# Reviewing a nanobody interface on GrpE

The target was GrpE from Nocardioides sp. JQ2195, possibly one domain of the protein. GrpE is the nucleotide exchange factor of the chaperone DnaK.

Target sequence: MALEERTLDLQRLQAEFLNYKRRVDRDRELIKENATFAALAPITEVLDNIDRARQHGPLEDGFRSIAEQLERVVAGQGLVRYGAPGDAFDPTIHDALSHLGEDAEVEVTTVKVVAKGGYKIGDRVVQAAQVLVVDPVTGSTED

Starting nanobody (VHH): EVQLVESGGGLVQAGGSLRLSCVASGIISDFDVLAWYRQPPGNERDWVATIYQEETFYADSVKGRFTVSRDNAKNTLYLQMNSLEPEDTATYYCWDILGNIWGQGTLVTVSS

Predicted starting complex, target first:
């Protein structure tokens, strides 16, 4: 009786410890992900400035080499750039600044112009893409 | 802080032309998304035209008659309105979309 009771107590304590350990391990991974997010988020402003410089013409060779290196480094940490004309509008990753009217060639609200590119790490958005969109034609009476 | 001031509105006969100006108190550039909207009397504000970099976009009702442009050196957005119709009667507003700043509006009245 006393030995069996102590054995059940130890088994319960082990189960409680394993549950605690799983929770602690999950919390540590979340903290690591949040720290990576916080470190990379301000770098997107530098990446935006590089993009603006490219719009004015080809980058000088020395600057271009450094810019490409930075882009590879942040991509290696999981930072993904997104947002292109023709993308289906997704309010979880795009911020629609304005609607440019209806377009018969689209079936859903669709990105027409990308004013500012988006960045994400995994499924977590660092910076929403800022876009102008077109809407499908509604109220068709073809039926 | 940044302010937009429209001008150039007035009374014009159908078939006539007007050029609207929108002057910004701050610097505008090719990276700004600038637009014209209009509000006919007693109606909601309607999209007219948008300019971003070298691209221009127009509502179907004004396509071919209106031309949006900008002069970054003068911090000014323009709307050239040709072949005006009475249905074009409205208060016209300029909008800096990224800055979310509206002008005060300029009234255009088109008489038959």
């Amino acid at each position: 009786m006393a030995l069996e009771e102590r054995t059940l107590d130890l088994q319960r304590l082990q189960a409680e410890f394993l549950n605690y350990k799983r929770r602690v391990d999950r919390d540590r991974e979340l903290i690591k992900e949040n720290a990576t997010f916080a470190a990379l988020a301000p770098i997107t402003e530098v990446l935006d400035n590089i993009d603006r410089a490219r719009q004015h013409g080809p980058l000088e060779d020395g600057f271009r080499s450094i810019a490409e290196q930075l882009e590879r480094v942040v991509a290696g940490q999981g930072l993904v750039r997104y947002g292109a004309p023709g993308d289906a509008f997704d309010p979880t990753i795009h911020d629609a600044l304005s609607h440019l009217g209806e377009d018969a060639e689209v079936e859903v609200t669709t990105v027409k112009v990308v004013a500012k590119g988006g960045y994400k790490i995994g499924d977590r958005v660092v910076q929403a893409a800022q876009v102008l969109v077109v809407d499908p034609v509604t109220g068709s009476t073809e039926d | 802080e940044v302010q937009l001031v429209e001008s150039g509105g007035g009374l014009v006969q159908a078939g006539g032309s007007l050029r609207l100006s929108c002057v910004a108190s701050g610097i505008i550039s090719d990276f700004d998304v600038l637009a014209w909207y209009r509000q006919p009397p007693g109606n909601e504000r309607d999209w007219v035209a948008t300019i971003y970099q070298e691209e221009t976009f127009y509502a179907d009702s004004v396509k071919g008659r209106f031309t949006v442009s900008r002069d970054n050196a003068k911090n000014t957005l323009y709307l050239q309105m040709n072949s005006l119709e009475p249905e074009d009667t409205a208060t016209y507003y300029c909008w800096d979309i990224l800055g979310n700043i509206w002008g005060q509006g300029t009234l255009v009245t088109v008489s038959s």

Numbering is sequential along each chain and follows no antibody scheme. The site spanned a helical patch (target R52, Q55, H56), a loop (L97 to G101) and neighboring strands (K112 to K116, Q130, L132). The binder's CDR1 and CDR2 reached the helix and strands, while CDR3 and framework residues Y37 and W47 met the loop.

Every structure and outcome here came from a prediction model, and none was measured at the bench. Each variant was built on the current lead, initially the starting design, and compared with it. Swaps always name binder residues.

## The helix and the loop

The first variant combined F31S, at a CDR1 ring lying against target R52, Q55 and H56, with I97Y, at a CDR3 residue touching target L97. The pair was computed to be unfavorable and was dropped. The model could not place this binder reliably. Lost ring contact and added bulk beside the loop were both plausible causes.

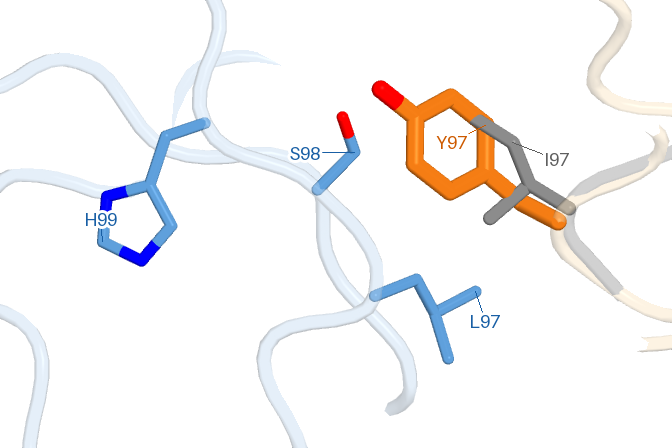
I97Y near target L97, S98 and H99, overlaid on the earlier pose, with the old side chain gray, the new one orange and target residues blue. Dashes in these pictures mark polar contacts in a single prediction; the text counts only contacts that most of the models share.

Next came S29D, Q53I and I97Q. Binder S29 had no steady contact, Q53 hydrogen-bonded to target Q55, and I97 touched target L97. By the model, this variant was far more likely to bind, and it became the current lead. Binder D29 remained free, I53 rested against target Q55, and Q97 still met target L97. Binder Y52 gained target L132 and W95 gained target S98, while Y37 and L98 lost their loop contacts. Closer nonpolar packing may have outweighed the lost hydrogen bonds, but no swap could be credited alone.

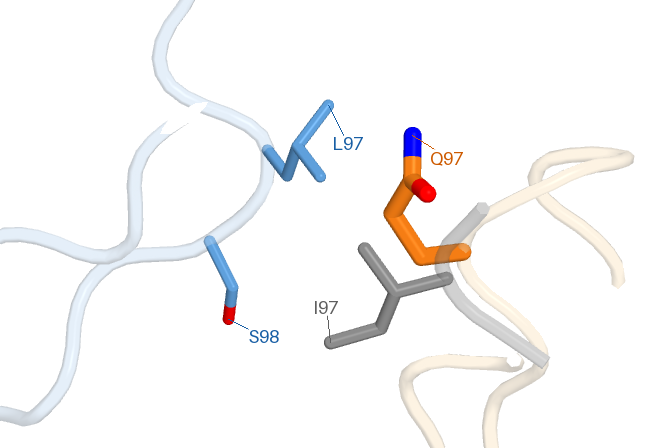
I97Q beside target L97 and S98.

D30L and Y52K followed. Binder D30 touched target H56, while Y52 lay across target V113, A115 and L132 and hydrogen-bonded to Q55 and the A115 backbone. The result was computed to be strongly unfavorable, with no dependable placement. A flexible, charged lysine probably made a poor substitute for a ring on this nonpolar surface.

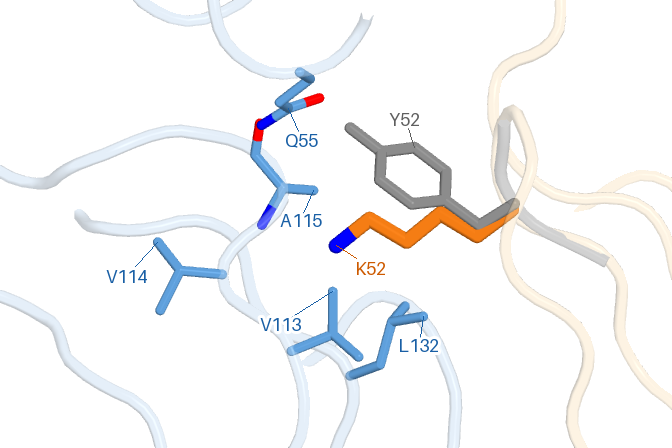
Y52K overlaid on the earlier pose, near target Q55, V113, A115 and L132.

F31D and I53H changed the binder's contacts with the helix, F31 at target R52 and H56, and I53 at target Q55. Binding became much less likely in the model, which left the complex unresolved. Aspartate might have paired with the arginine, but both swaps gave up hydrophobic surface, which may have mattered more.

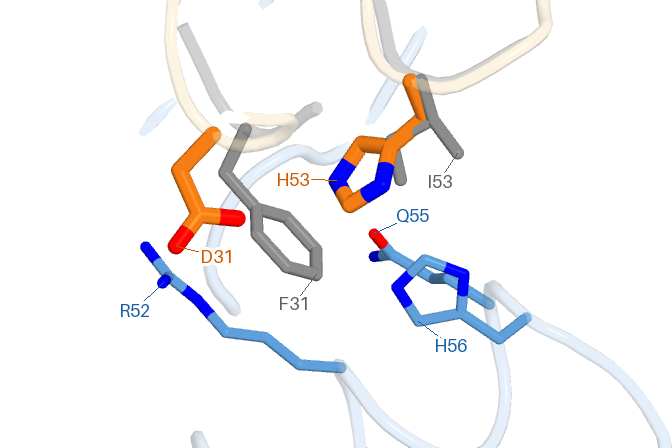
F31D and I53H overlaid on the earlier pose, facing target R52, Q55 and H56.

The same helix contacts were altered by F31L and I53N, alongside Q97W at the residue touching target L97. This combination was computed to be highly unfavorable and yielded no trustworthy structure. Tryptophan may have crowded the loop, although either helix swap could also have contributed.

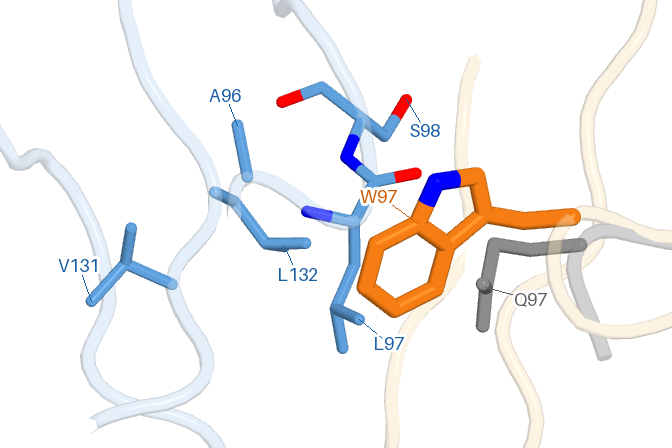
Q97W overlaid on the earlier pose, near target L97, S98 and L132.

Another variant paired F31L with I53T, again at the residues meeting target R52, H56 and Q55. It was less likely to bind, by the model. Binder L31 only grazed target Q55, and T53 held no steady contact. The smaller side chains apparently left the helix poorly covered.

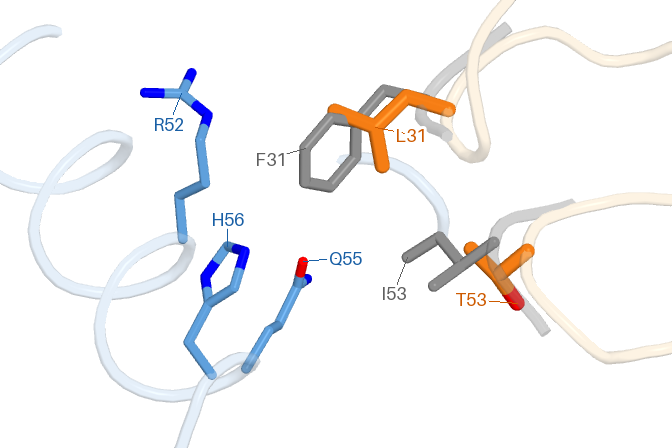
F31L and I53T opposite target R52, Q55 and H56.

## The strand face and its borders

F31L, at the helix contact, was then combined with E55D and F57R in CDR2. Binder E55 brushed target V113, and F57 sat against target L100, K112 and V113. The swaps were computed to be very unfavorable, and the binder's position was uncertain. Arginine would have brought positive charge near the target's lysine while removing a ring suited to the nonpolar patch.

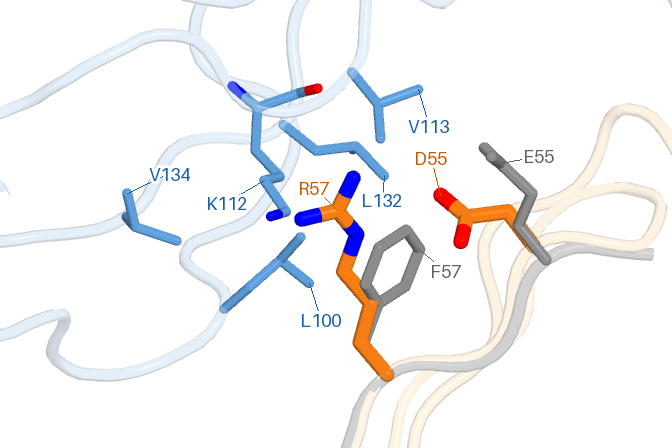
F57R and E55D overlaid on the earlier pose, near target L100, K112 and V113.

F57Y added a hydroxyl to that ring, and Q97F replaced the glutamine beside target L97. The model made this variant far less likely to bind and offered no reliable arrangement. Either the hydroxyl was poorly accommodated or, as earlier aromatic swaps suggested, binder position 97 had little room for a ring.

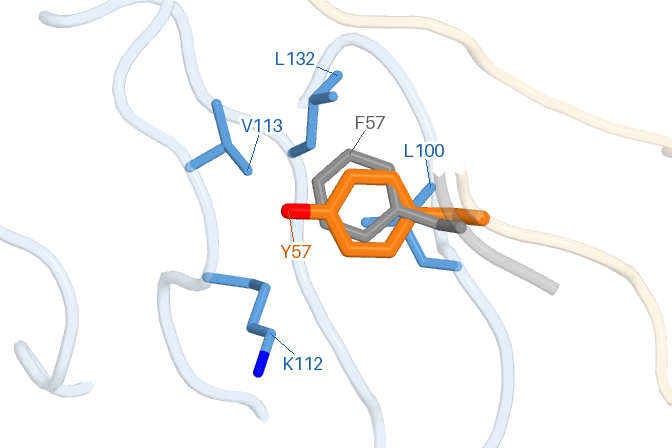
F57Y beside target L100, K112, V113 and L132.

D30Y, V33L and T50W enlarged binder residues that touched target H56, L132 and L100, respectively. Together they were computed to be strongly unfavorable. Without a credible pose, crowding was only an inference, though tryptophan needs much more room than threonine.

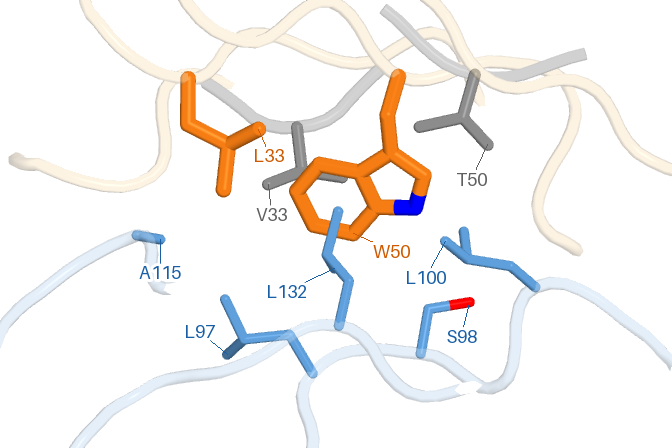
T50W and V33L near target S98, L100, A115 and L132.

## CDR1 at the helix

D30N removed the charge from the binder residue touching target H56, and Q97V shortened the one touching target L97. This variant was more likely to bind, by the model, and became the current lead, retaining D29 and I53. The pose shifted. Binder N30 now lay against target R52, the D29 backbone hydrogen-bonded to that arginine, and D32 formed a salt bridge with it and a hydrogen bond to target H56. Binder V97 kept the leucine contact, while F31 left the helix and Y52 lost its bond to the target A115 backbone. The new polar network may explain the gain, though neither swap was isolated.

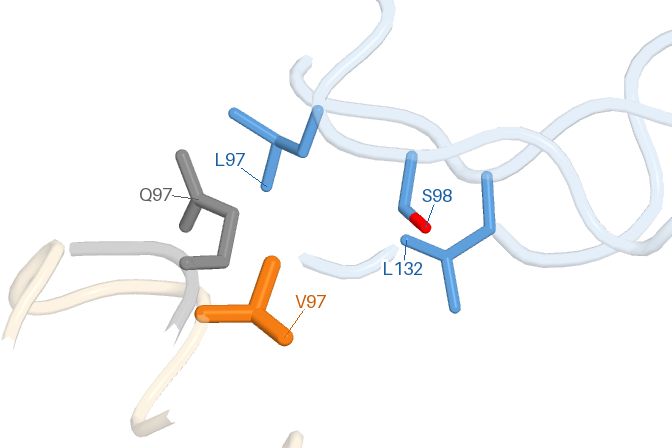
Q97V beside target L97, S98 and L132.

D29S and N30D restored the starting residues where the binder's backbone bonded to target R52 and its asparagine leaned against it. The reversal was computed to be unfavorable. Binder D30 formed salt bridges with target R52 and K116, and Y52 bonded to the target V114 backbone. However, S29 only skimmed the arginine, and D32 lost its bond to target H56. The added charge pairs apparently did not compensate for the disturbed network.

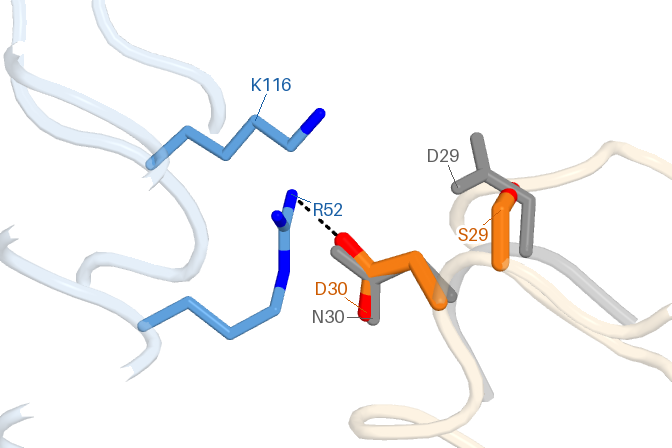
N30D and D29S near target R52 and K116.

## CDR2 and its neighbors

N30Q lengthened the binder residue at target R52, I53H replaced the one now touching target Q55 and H56, and F57Q replaced the ring on target L100, K112 and V113. Predicted binding became far less likely, with no settled pose. Making both CDR2 contacts more polar was a plausible cause.

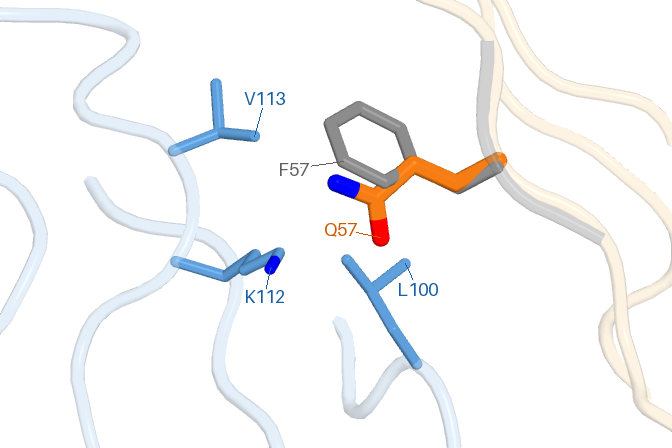
F57Q near target L100, K112 and V113.

V33Y enlarged the binder's contact with target L132, while F57A cut away the ring on target L100, K112 and V113. The exchange was computed to be highly unfavorable. Binder Y33 reached target V113, A115 and L132 and hydrogen-bonded to Q55, and Y52 gained nonpolar contacts too. But A57 retained only target L100, and binder D32 lost its salt bridge. Extra packing elsewhere seemingly could not replace those interactions.

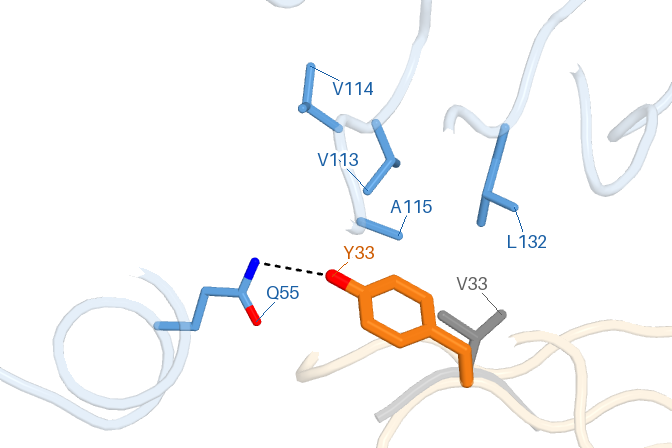
V33Y against target Q55, V113, A115 and L132.

Y52W changed the binder ring on target V113, and W95R replaced a CDR3 residue lightly touching target L97 and S98. By the model, the variant was less likely to bind. Binder W52 spread over target V113 to A115, R95 bonded to the target L97 backbone, and F31 returned to the helix. Binder D29, N30 and D32 lost their interactions with target R52, which may have outweighed those gains.

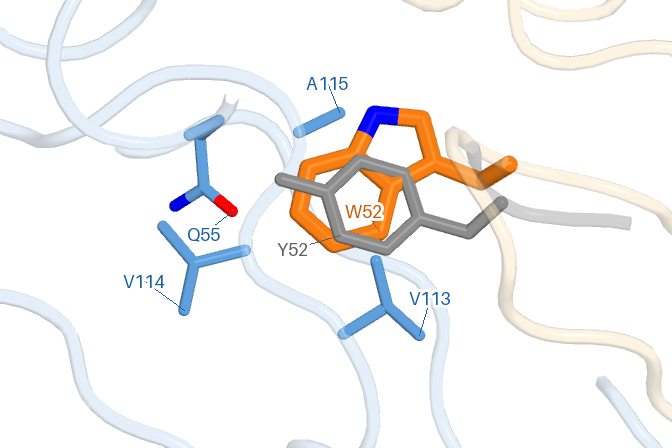
Y52W beside target Q55, V113, V114 and A115.

T50K, Y52F and I53L altered the CDR2 contacts with target L100, V113 and the Q55/H56 pair, respectively. They were computed to be very unfavorable, and the model found no convincing placement. Lysine against a leucine was the most obvious mismatch, but the two conservative swaps could not be cleared.

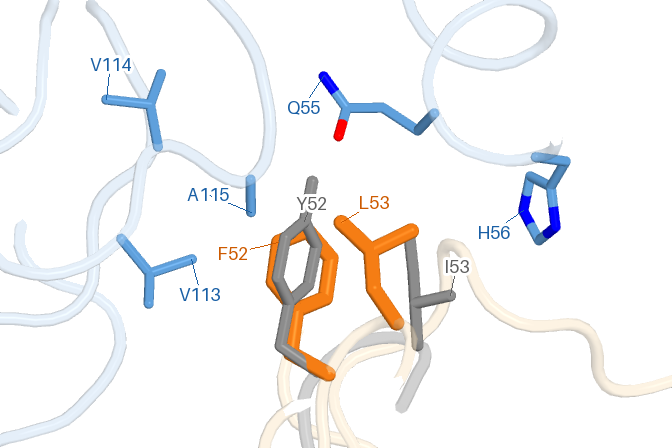
Y52F and I53L overlaid on the earlier pose, near target Q55, H56 and V113.

## Both edges of the site

N30D and I53V changed the binder residues at target R52 and Q55/H56, while L98M changed one at target L97. The model rated binding less likely. Binder M98 kept its contact, but D30 only brushed target H56, and V53 hardly reached target Q55. Binder F31 returned to the helix and Y52 regained the target A115 backbone, while the bonds from binder D29 and D32 disappeared. This again suggested that asparagine at binder position 30 supported the polar network.

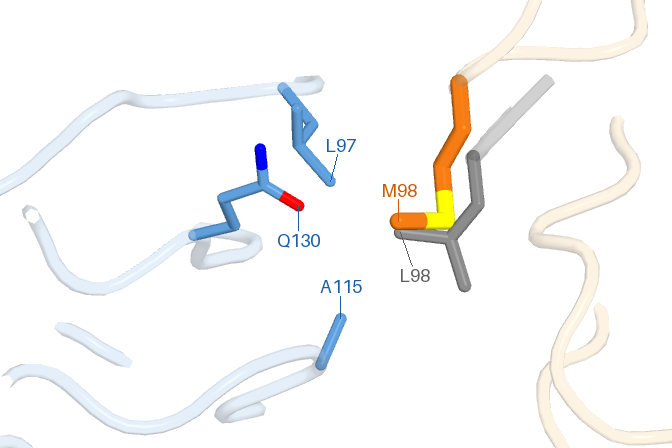
L98M near target L97, A115 and Q130.

D32F replaced the binder aspartate bonded to target R52 and H56. It came with W95Y, at a light contact with target L97 and S98, and L98N, at a firmer one with L97. The set was computed to be strongly unfavorable. Binder F32 and Y95 made no steady contacts, N98 only skimmed the leucine, and Y37 lost its bond to target S98. Although F31 returned to the helix, binder D29 and N30 let go of target R52, so both edges probably loosened.

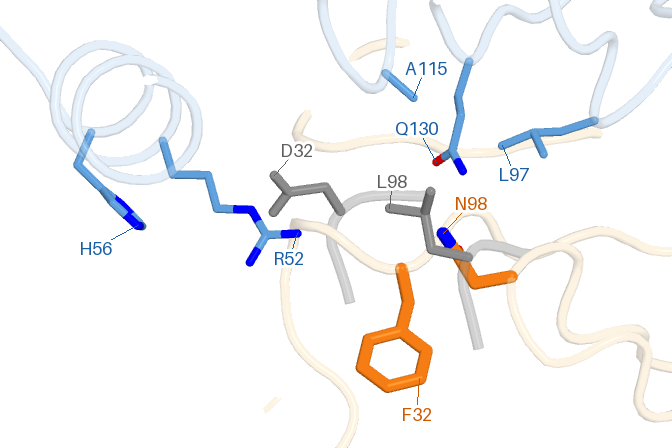
L98N and D32F near target R52, H56 and L97.

D29S, at the backbone contact with target R52, was combined with T50V and Y52E, at the contacts with target L100 and V113. This variant was far less likely to bind, by the model. The pose shifted, with binder V50 touching target L100 and L132 and E52 forming a salt bridge to target R52. Binder S29, N30 and D32 lost their helix interactions. The glutamate may have competed with CDR1 for the arginine while abandoning the strand.

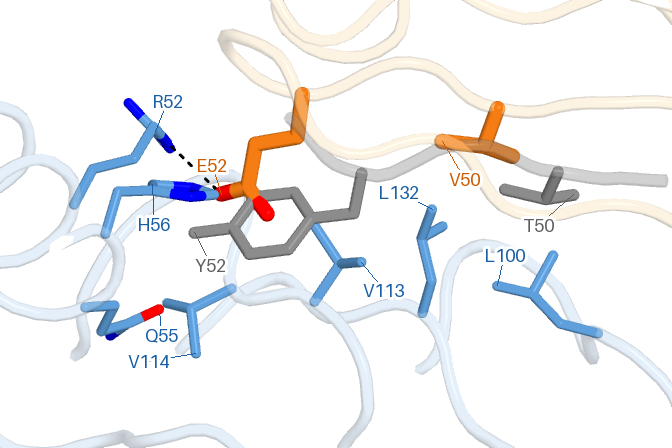
Y52E and T50V near target R52, L100, V113 and L132.

## What the predictions favor

The best design overall carried S29D, D30N, Q53I and I97V. It was far more likely to bind than the start, by the model, and its predicted interface was confident.

Final nanobody: EVQLVESGGGLVQAGGSLRLSCVASGIIDNFDVLAWYRQPPGNERDWVATIYIEETFYADSVKGRFTVSRDNAKNTLYLQMNSLEPEDTATYYCWDVLGNIWGQGTLVTVSS

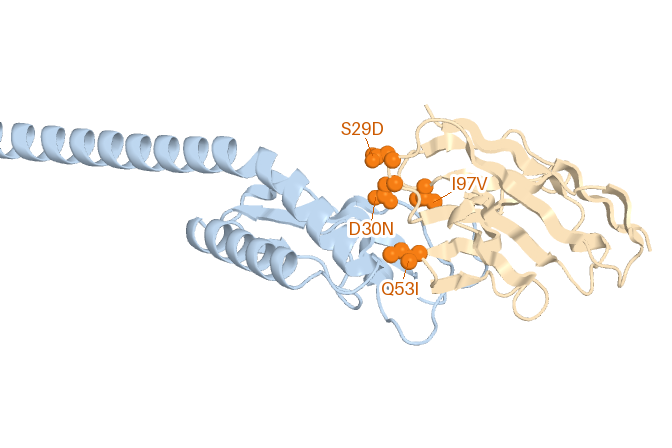
The final complex, with the target pale blue, the binder pale orange and side chains differing from the start shown as orange spheres.

At the helix, the predictions favored a polar CDR1 network: the binder D29 backbone, neutral N30 and acidic D32 around target R52, with D32 also bonding to target H56. Binder I53 supplied nonpolar cover for target Q55 and H56. Every variant replacing binder F31 fared worse, although it made no steady contact in the final pose.

On the strands and loop, they favored aromatic binder Y52 and F57 over target V113, with F57 also covering target L100 and K112. Compact binder V33 and T50 suited target L132 and L100, and aliphatic V97 and L98 suited target L97. Framework W47 covered target L100 and G101, while Y37 hydrogen-bonded to target S98.

The predictions discouraged rings at binder position 97, charges at 50, 52 or 57, extra bulk at 33 or 50, and new contacts gained at the expense of the target R52 network. Because every variant combined swaps, these preferences remain inferences about individual positions.